The target was the C-terminal region of a GreA/GreB transcription elongation factor from Cyclobacterium: MQTQGDQEEDGVLPDAISYKRRLQELAGRLNRERIEDLNEQITALREASQLETKSSAGDKYETGRERINQRLDMLVQQSALCKEGDHFLKKIKIVSQDRVEEGALLQLSFGWIWIAISLGKISIDGREIQLVSVRSPLVQSLILQKKGHRVDFRGKQVEIMGIW

The starting design was a 71-residue minibinder: DEEEDEEEEAEDAEAAANVKKRMQLLKAQEAFLSEEEFQLKLRELISELIDVLERMMRRRERRREREEERR

Modelled complex:
């Protein structure tokens, strides 16, 4: 027996608060895993840099050290962004929302979006949710709008089917 | 030694192709990223590609030097 009449009806999400808490928990775990991976890469690169420094005796190896430092800088910046995201997820209020803003879960005509941190796509109960920051071009094109709003985003028609 | 160079060249070619594919994926995801996130990810991919290309160029230079010394 089908427990749902249709697959997924537009604009319907039972128990949205619980659903958003599950998103928060899963996103938090995945983001912390990303932080741990970045820390391992930073540690490994710093150890490799120490070996490079000890073996360098002349000036012609300056370019190699500069590239290692640039790589480290990029990893540290990535880690800082992920740590900001972890902080955001810990502080976000899981409440019902009716407009496009931080914390809102959107159903758009092309898919599901959660406005929290940027973490790509995650899956809950077979549904893919794109995690995006409020600063992304897509979200900014919809900022503060409500269910039913339509916009032409980069040549594609986007409609807000639901917000939670 | 020559077999090792061929294996390394194939690995580097695959790595370069992988980075280029990831650049295309990044472009496709640009609408979902803040400008800061996009630029940081792009910087990382460009750096990876440069690393691979430099390895390939150094290997080819070493091979040329070995061939010149044998003559």
């Amino acid at each position: 027996m089908q427990t749902q009449g249709d697959q997924e009806e537009d604009g319907v999400l039972p128990d949205a608060i619980s659903y958003k808490r599950r998103l928060q928990e899963l996103a938090g775990r995945l983001n912390r895993e990303r932080i741990e991976d970045l820390n391992e890469q930073i540690t490994a690169l710093r150890e490799a840099s120490q070996l490079e420094t000890k073996s360098s005796a002349g000036d012609k190896y300056e370019t190699g050290r500069e590239r290692i430092n640039q790589r480290l800088d990029m990893l540290v910046q990535q880690s800082a962004l992920c740590k900001e995201g972890d902080h955001f997820l810990k502080k976000i209020k899981i409440v019902s929302q009716d407009r496009v803003e931080e914390g809102a879960l959107l159903q758009l005509s092309f898919g599901w979006i959660w406005i929290a941190i940027s973490l790509g796509k995650i899956s809950i109960d077979g549904r893919e949710i794109q995690l995006v920051s409020v600063r992304s071009p897509l979200v900014q094109s919809l900022i503060l709008q409500k269910k039913g709003h339509r916009v032409d985003f980069r040549g594609k028609q986007v409609e807000i089917m639901g917000i939670w | 030694d020559e077999e090792e160079d061929e294996e390394e060249e194939a690995e580097d070619a695959e790595a370069a192709a992988n980075v280029k594919k990831r650049m295309q994926l990044l472009k496709a995801q640009e609408a979902f990223l803040s400008e800061e996130e996009f630029q940081l990810k792009l910087r990382e991919l460009i750096s990876e590609l440069i690393d691979v290309l430099e390895r390939m160029m150094r290997r080819r230079e070493r091979r040329r030097e070995r061939e010149e010394e044998r003559r």

The site had two parts. One was a helical face of the target carrying Arg67, Arg71, Met74, Leu75, Gln77, Gln78 and Leu81, with Arg34 nearby. The other was a patch running from Gln130 to Leu138, bordered by Phe153 and Arg154. The binder laid its second helix along the face and set the end of its first helix against the patch, with a short loop between them. All structures and effects described here are unverified predictions from a structural model. Each design was made from, and compared with, the best one so far, called the baseline.

The first design changed aspartate 51 to glutamate in the binder's second helix, where Asp51 formed a salt bridge with the target's Arg67. The replacement was predicted to be neutral, and the baseline stood. Glu51 made no lasting contact, a loss perhaps tolerated because the binder's Glu54 also paired with Arg67.

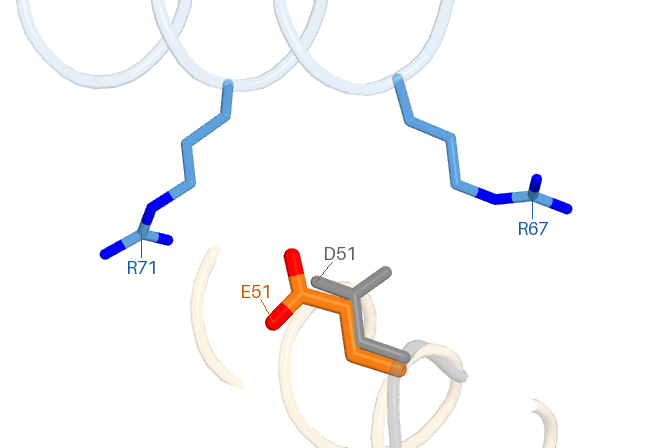
Aspartate 51 to glutamate beside Arg67 and Arg71, with the old side chain gray, the new one orange and target residues blue. In every panel, a dashed line is a polar contact in that particular model; the text counts only contacts that most of the models share.

The next design combined leucine 33 to arginine, glutamate 36 to glutamine and leucine 40 to phenylalanine. Leu33, in the loop, grazed the target's Ser118, Ser136 and Pro137. On the second helix, Glu36 rested against the target's Leu81, and Leu40 against its Gln77 and Gln78. This design was expected to be a much weaker binder. It could not be placed reliably on the target, and no single replacement could be blamed.

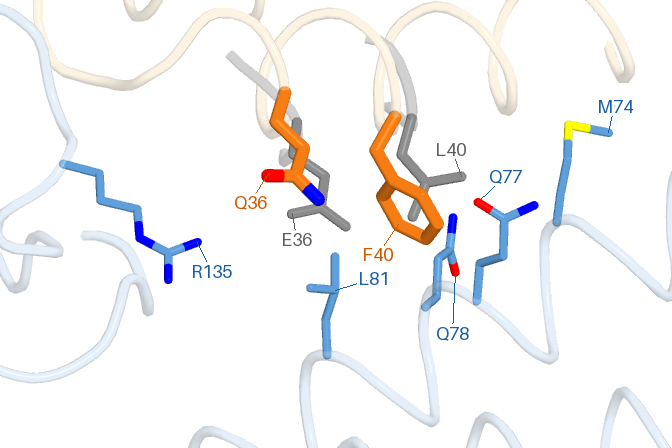
Leucine 40 to phenylalanine and glutamate 36 to glutamine, with the target's Met74, Gln77, Gln78 and Leu81.

Phenylalanine 32 to tryptophan was then paired with leucine 40 to isoleucine. Phe32, at the end of the first helix, nestled among the target's Phe110, Gln130, Val132 and Leu138, while Leu40 lay on the helical face. The pair was predicted to be strongly deleterious, leaving no dependable binding mode. Both side chains remained hydrophobic, so shape may have mattered at one or both positions.

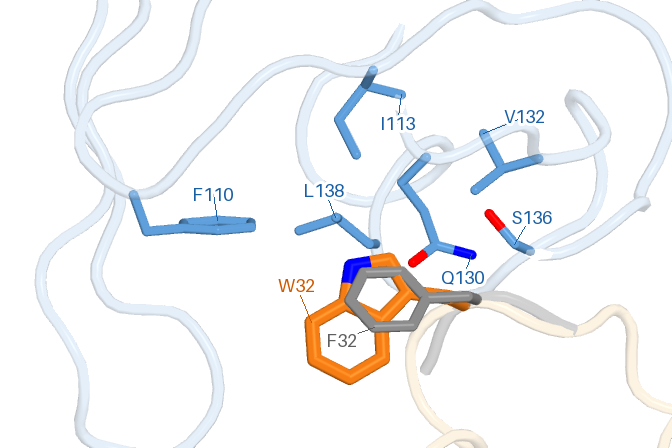
Phenylalanine 32 to tryptophan, with the target's Phe110, Gln130, Val132 and Leu138.

Glutamate 30 to methionine altered a first-helix residue that formed a salt bridge with the target's Arg154. A much weaker binder was expected, and the arrangement of the complex became uncertain. Methionine has similar reach but no charge, which suggested that the ion pair helped locate this helix.

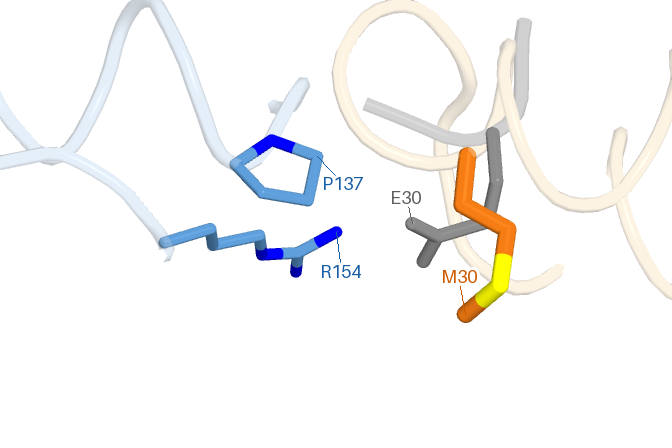
Glutamate 30 to methionine, with the target's Pro137 and Arg154.

Another design changed only phenylalanine 32 to glutamine, replacing the ring that sat against the target's Val132 and Leu138. It was predicted to be deleterious. The binder adopted a different position, in which Gln32 had no persistent contact. A polar amide was probably a poor substitute in this largely hydrophobic pocket.

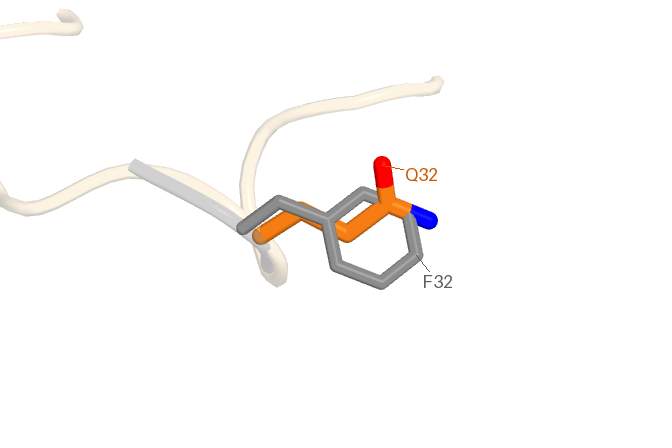
Phenylalanine 32 to glutamine in the binder.

Leucine 33 to lysine tested the loop residue that lightly brushed the target's Ser118, Ser136 and Pro137. The replacement was predicted to be highly deleterious, with no convincing placement of the binder. Such light contacts did not explain so large an effect, although leucine may have helped organize the turn between the helices.

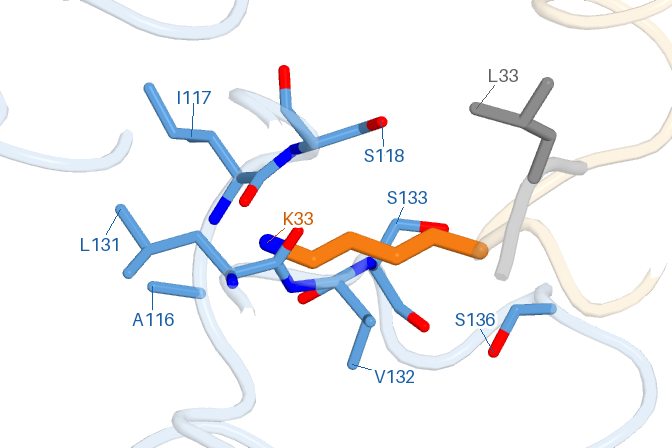
Leucine 33 to lysine, with the target's Ser118, Val132, Ser133 and Ser136.

Leucine 40 to serine shortened the side chain lying against the target's Gln77 and Gln78. This design was expected to be a far weaker binder, and its position could not be settled. Leucine can cover the nonpolar stems of glutamines, which a small, polar serine would probably leave exposed.

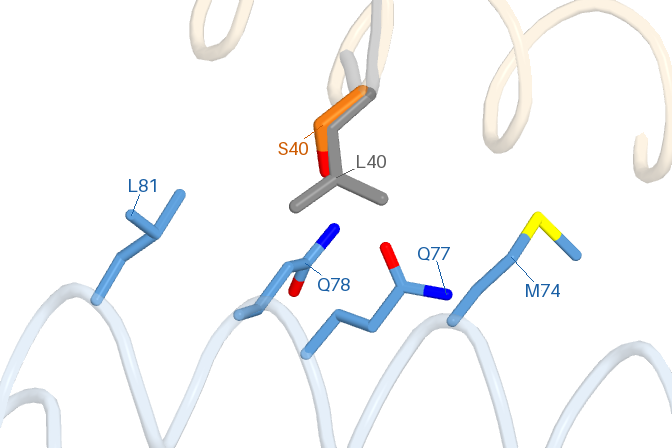
Leucine 40 to serine, with the target's Met74, Gln77, Gln78 and Leu81.

Phenylalanine 32 to leucine, leucine 33 to valine and isoleucine 50 to asparagine came together. Phe32 occupied the pocket, Leu33 skirted the patch, and Ile50, on the second helix, just reached the target's Arg67. The combination was predicted to be severely deleterious and gave no trustworthy complex. Each replacement reduced hydrophobic bulk, but their effects could not be separated.

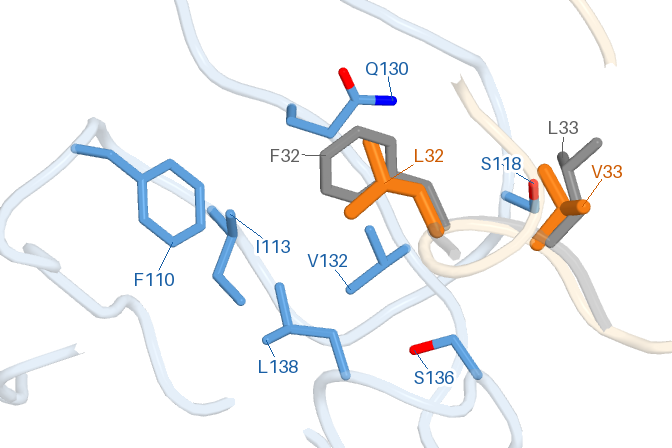
Phenylalanine 32 to leucine and leucine 33 to valine, with the target's Phe110, Ser118, Val132 and Leu138.

The following design joined phenylalanine 32 to asparagine, leucine 33 to lysine and glutamate 37 to arginine. Besides the pocket residue and its loop neighbor, this altered Glu37, which lightly touched the target's Leu81 and Ser118. A far weaker binder was expected, with no well-defined orientation. Lys33 alone had done as much, so little could be learned about the other replacements.

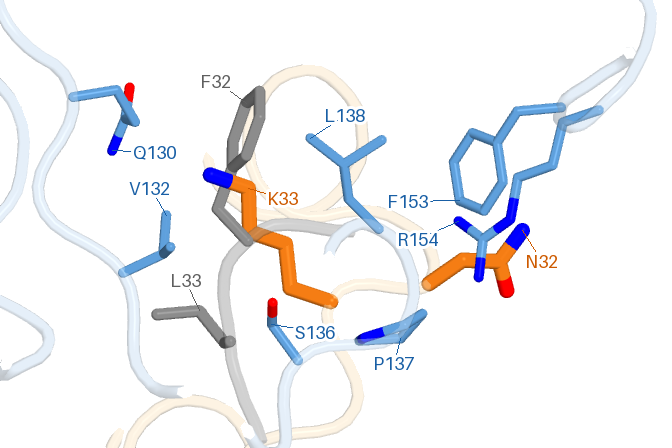
Phenylalanine 32 to asparagine and leucine 33 to lysine, with the target's Val132, Ser136, Pro137 and Leu138.

Serine 47 to asparagine enlarged a second-helix residue that faintly contacted the target's Arg67 and Met74. It was predicted to be deleterious. Asn47 made similarly faint contact with the target's Arg71 and Met74, and this shift offered no clear explanation.

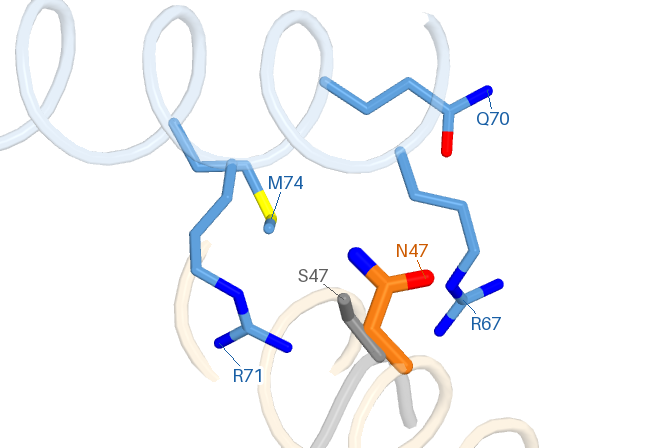
Serine 47 to asparagine, with the target's Arg67, Gln70, Arg71 and Met74.

Alanine 31 to valine concerned a first-helix residue that leaned on the target's Phe153 and shared a backbone hydrogen bond with its Leu138. This design was expected to be a stronger binder and became the baseline. Val31 kept those contacts and also reached the target's Arg154, so its extra methyl groups probably filled space that alanine had left open.

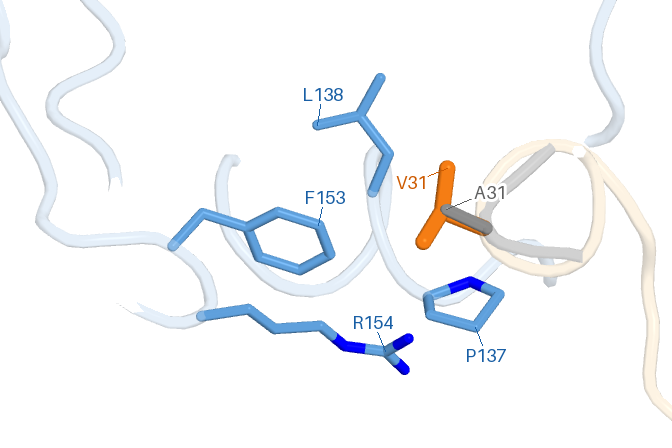
Alanine 31 to valine, with the target's Pro137, Leu138, Phe153 and Arg154.

Leucine 33 to alanine was then combined with leucine 40 to isoleucine. Leu33 still skimmed the patch, and Leu40 now lay against the target's Met74 as well as Gln77 and Gln78. The pair was predicted to be strongly deleterious, and no reliable complex emerged. Both positions had already proved sensitive, so either replacement could have been responsible.

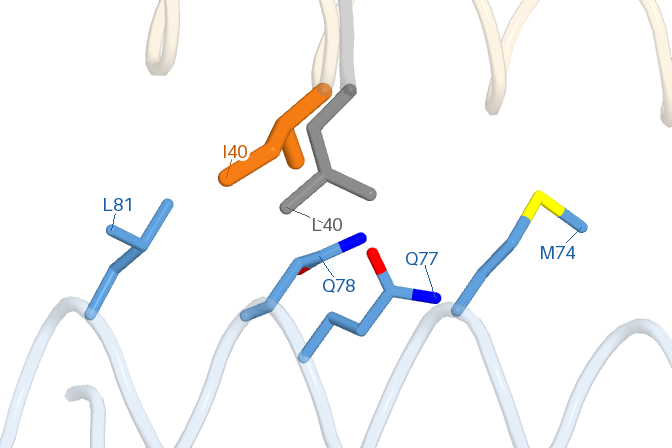
Leucine 40 to isoleucine, with the target's Met74, Gln77, Gln78 and Leu81.

Valine 31 to proline came with glutamate 44 to valine. Val31 sat against the target's Phe153 and Arg154, while Glu44, on the second helix, hydrogen-bonded to its Gln78. Together they were predicted to be beneficial, and both entered the baseline. Pro31 retained the Phe153 contact and the backbone bond to Leu138, and its backbone also bonded to the target's Ser136. Val44 settled against the target's Met74 and Leu75. Elsewhere, Gln29 hydrogen-bonded to the target's Gln130, the Phe32 backbone bonded to that of its Ser133, and Asp51 formed a salt bridge with its Arg71. Proline may have stiffened the helix end while valine suited a nonpolar spot, but neither was tested alone.

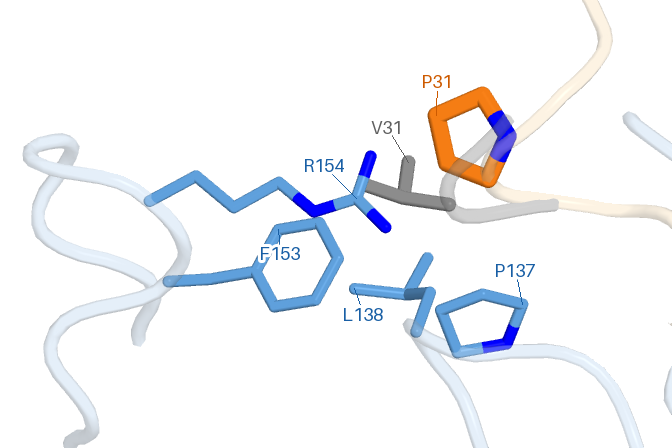
Valine 31 to proline, with the target's Pro137, Leu138, Phe153 and Arg154.

Serine 47 to asparagine, isoleucine 50 to glycine and glutamate 54 to aspartate followed, all on the second helix. Ser47 rested on the target's Arg71, Ile50 grazed its Arg67, and Glu54 formed a salt bridge with that same Arg67. The set was predicted to be neutral and was not kept. Asn47 hydrogen-bonded to Arg71 and lay against Arg67 and Met74, Gly50 lost contact, and Asp54 preserved the salt bridge. The binder's Ser34 also met the target's Arg135. Gains and losses may have cancelled.

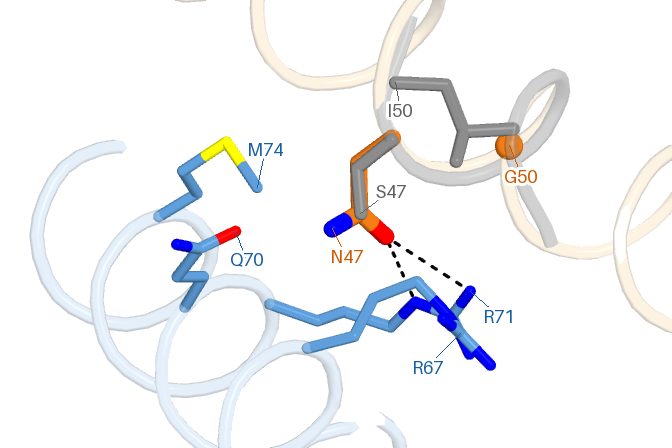
Serine 47 to asparagine and isoleucine 50 to glycine, with the target's Arg67, Gln70, Arg71 and Met74.

On the same helix, arginine 43 to glycine accompanied glutamate 48 to methionine and arginine 58 to phenylalanine. Arg43 lay against the target's Met74, Glu48 against its Arg71, and Arg58 just reached its Lys60. A stronger binder was expected, and all three replacements were carried forward. Gly43 only brushed Met74, Met48 stayed against Arg71, and Phe58 found no stable partner. Ser47 gained contact with the target's Arg67 and a backbone hydrogen bond to its Arg71, while the Leu40 backbone bonded to its Gln78. Removing arginines near a basic face may have eased repulsion, or glycine may have let the helix sit closer, but the credit could not be divided.

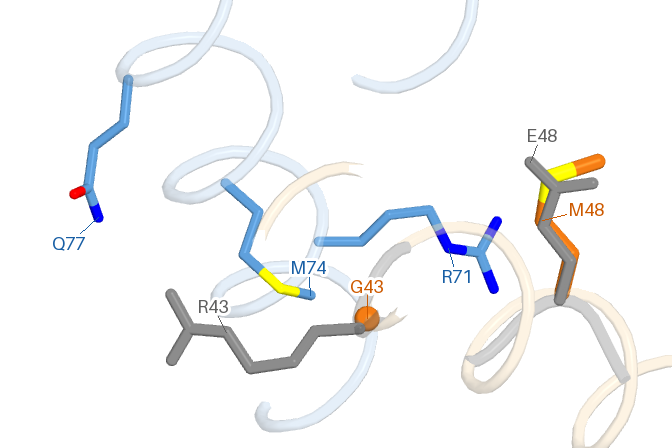
Glutamate 48 to methionine and arginine 43 to glycine, with the target's Arg71, Met74 and Gln77.

Leucine 40 to valine was paired with glycine 43 to phenylalanine. Leu40 covered the target's Met74, Gln77 and Gln78, and Gly43 scarcely met Met74. The pair was predicted to be deleterious. Val40 kept the same neighbors but lost the backbone bond to Gln78, even as Phe43 lay against the target's Gln70 and Met74 and Glu36 hydrogen-bonded to its Gln77. A shorter side chain at 40 or a bulky one at 43 may have disturbed the seating of the helix.

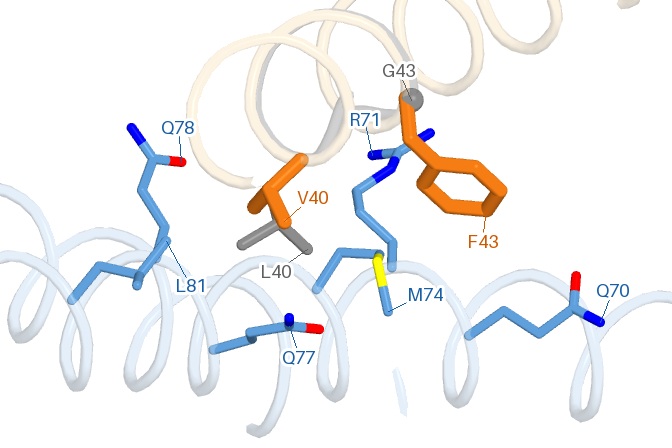
Leucine 40 to valine and glycine 43 to phenylalanine, with the target's Gln70, Met74, Gln77 and Gln78.

Another design carried serine 47 to asparagine, aspartate 51 to serine and arginine 66 to serine. Ser47 touched the target's Arg67 and hydrogen-bonded to its Arg71, Asp51 formed salt bridges with both, and Arg66 was away from the interface. The combination was predicted to be neutral, leaving the baseline in place. Asn47 hydrogen-bonded to Arg71 and the Arg67 backbone, Ser51 bonded to Arg71, and Ser66 remained out of contact. These bonds may have offset the loss of the salt bridges and of Leu40's backbone bond to the target's Gln78.

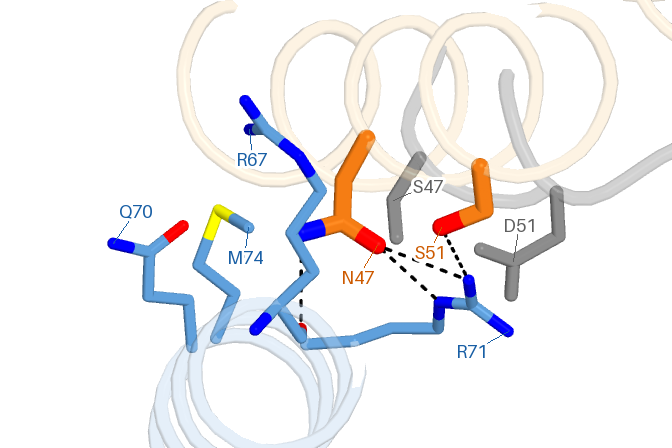
Serine 47 to asparagine and aspartate 51 to serine, with the target's Arg67, Gln70, Arg71 and Met74.

Glutamine 29 to tyrosine was combined with phenylalanine 32 to leucine and glycine 43 to methionine. Gln29 hydrogen-bonded to the target's Gln130, Phe32 filled the pocket and bonded through its backbone to the target's Ser133, and Gly43 grazed its Met74. This design was expected to be a much weaker binder. Tyr29 merely skimmed the target's Lys121 and Gln130, Leu32 stayed in the pocket without the Ser133 bond, and Met43 lay against Met74. Pro31 also lost its bond to the target's Ser136. The unravelling of these hydrogen bonds was a plausible cause, though it could not be traced to one replacement.

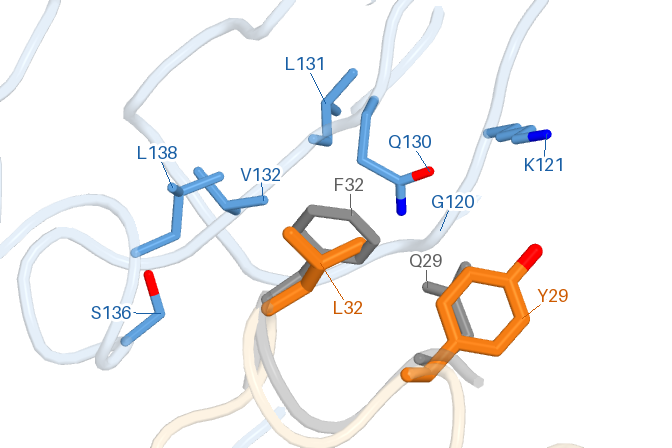
Phenylalanine 32 to leucine and glutamine 29 to tyrosine, with the target's Lys121, Gln130, Val132 and Leu138.

The best design overall carried Pro31, Gly43, Val44, Met48 and Phe58. Its interface was modelled with confidence, and it was expected to be a much stronger binder than the starting design: DEEEDEEEEAEDAEAAANVKKRMQLLKAQEPFLSEEEFQLKLGVLISMLIDVLERMMFRRERRREREEERR

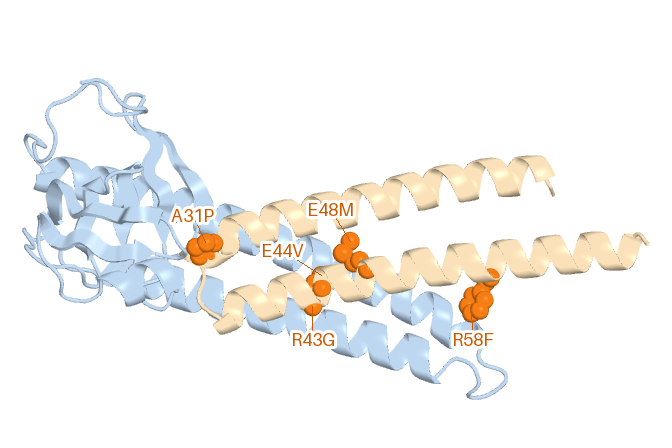
The final complex, with the target pale blue, the binder pale orange and side chains that differ from the start as orange spheres.

At the patch, the predictions favored glutamate at binder position 30 opposite the target's Arg154, a compact nonpolar residue such as valine or proline at 31 against its Phe153, and phenylalanine at 32 beside its Val132 and Leu138. The best design reinforced these with hydrogen bonds from Gln29 to the target's Gln130 and from the binder backbone to its Ser133, Ser136 and Leu138.

Along the helical face, they favored leucine at 40 over the target's Met74, Gln77 and Gln78. Valine at 44, glycine at 43, and methionine at 48 also suited this face, though each was supported only in combination. Positions 47, 51 and 54 met the target's Arg67 and Arg71 with polar or acidic side chains and allowed some variation, although asparagine alone at 47 was unfavorable.

The changes to avoid were removing the charge at 30 and replacing Phe32, Leu33 or Leu40. Every design that altered one of these was predicted to bind more weakly, even in the case of Leu33, which made little direct contact with the target.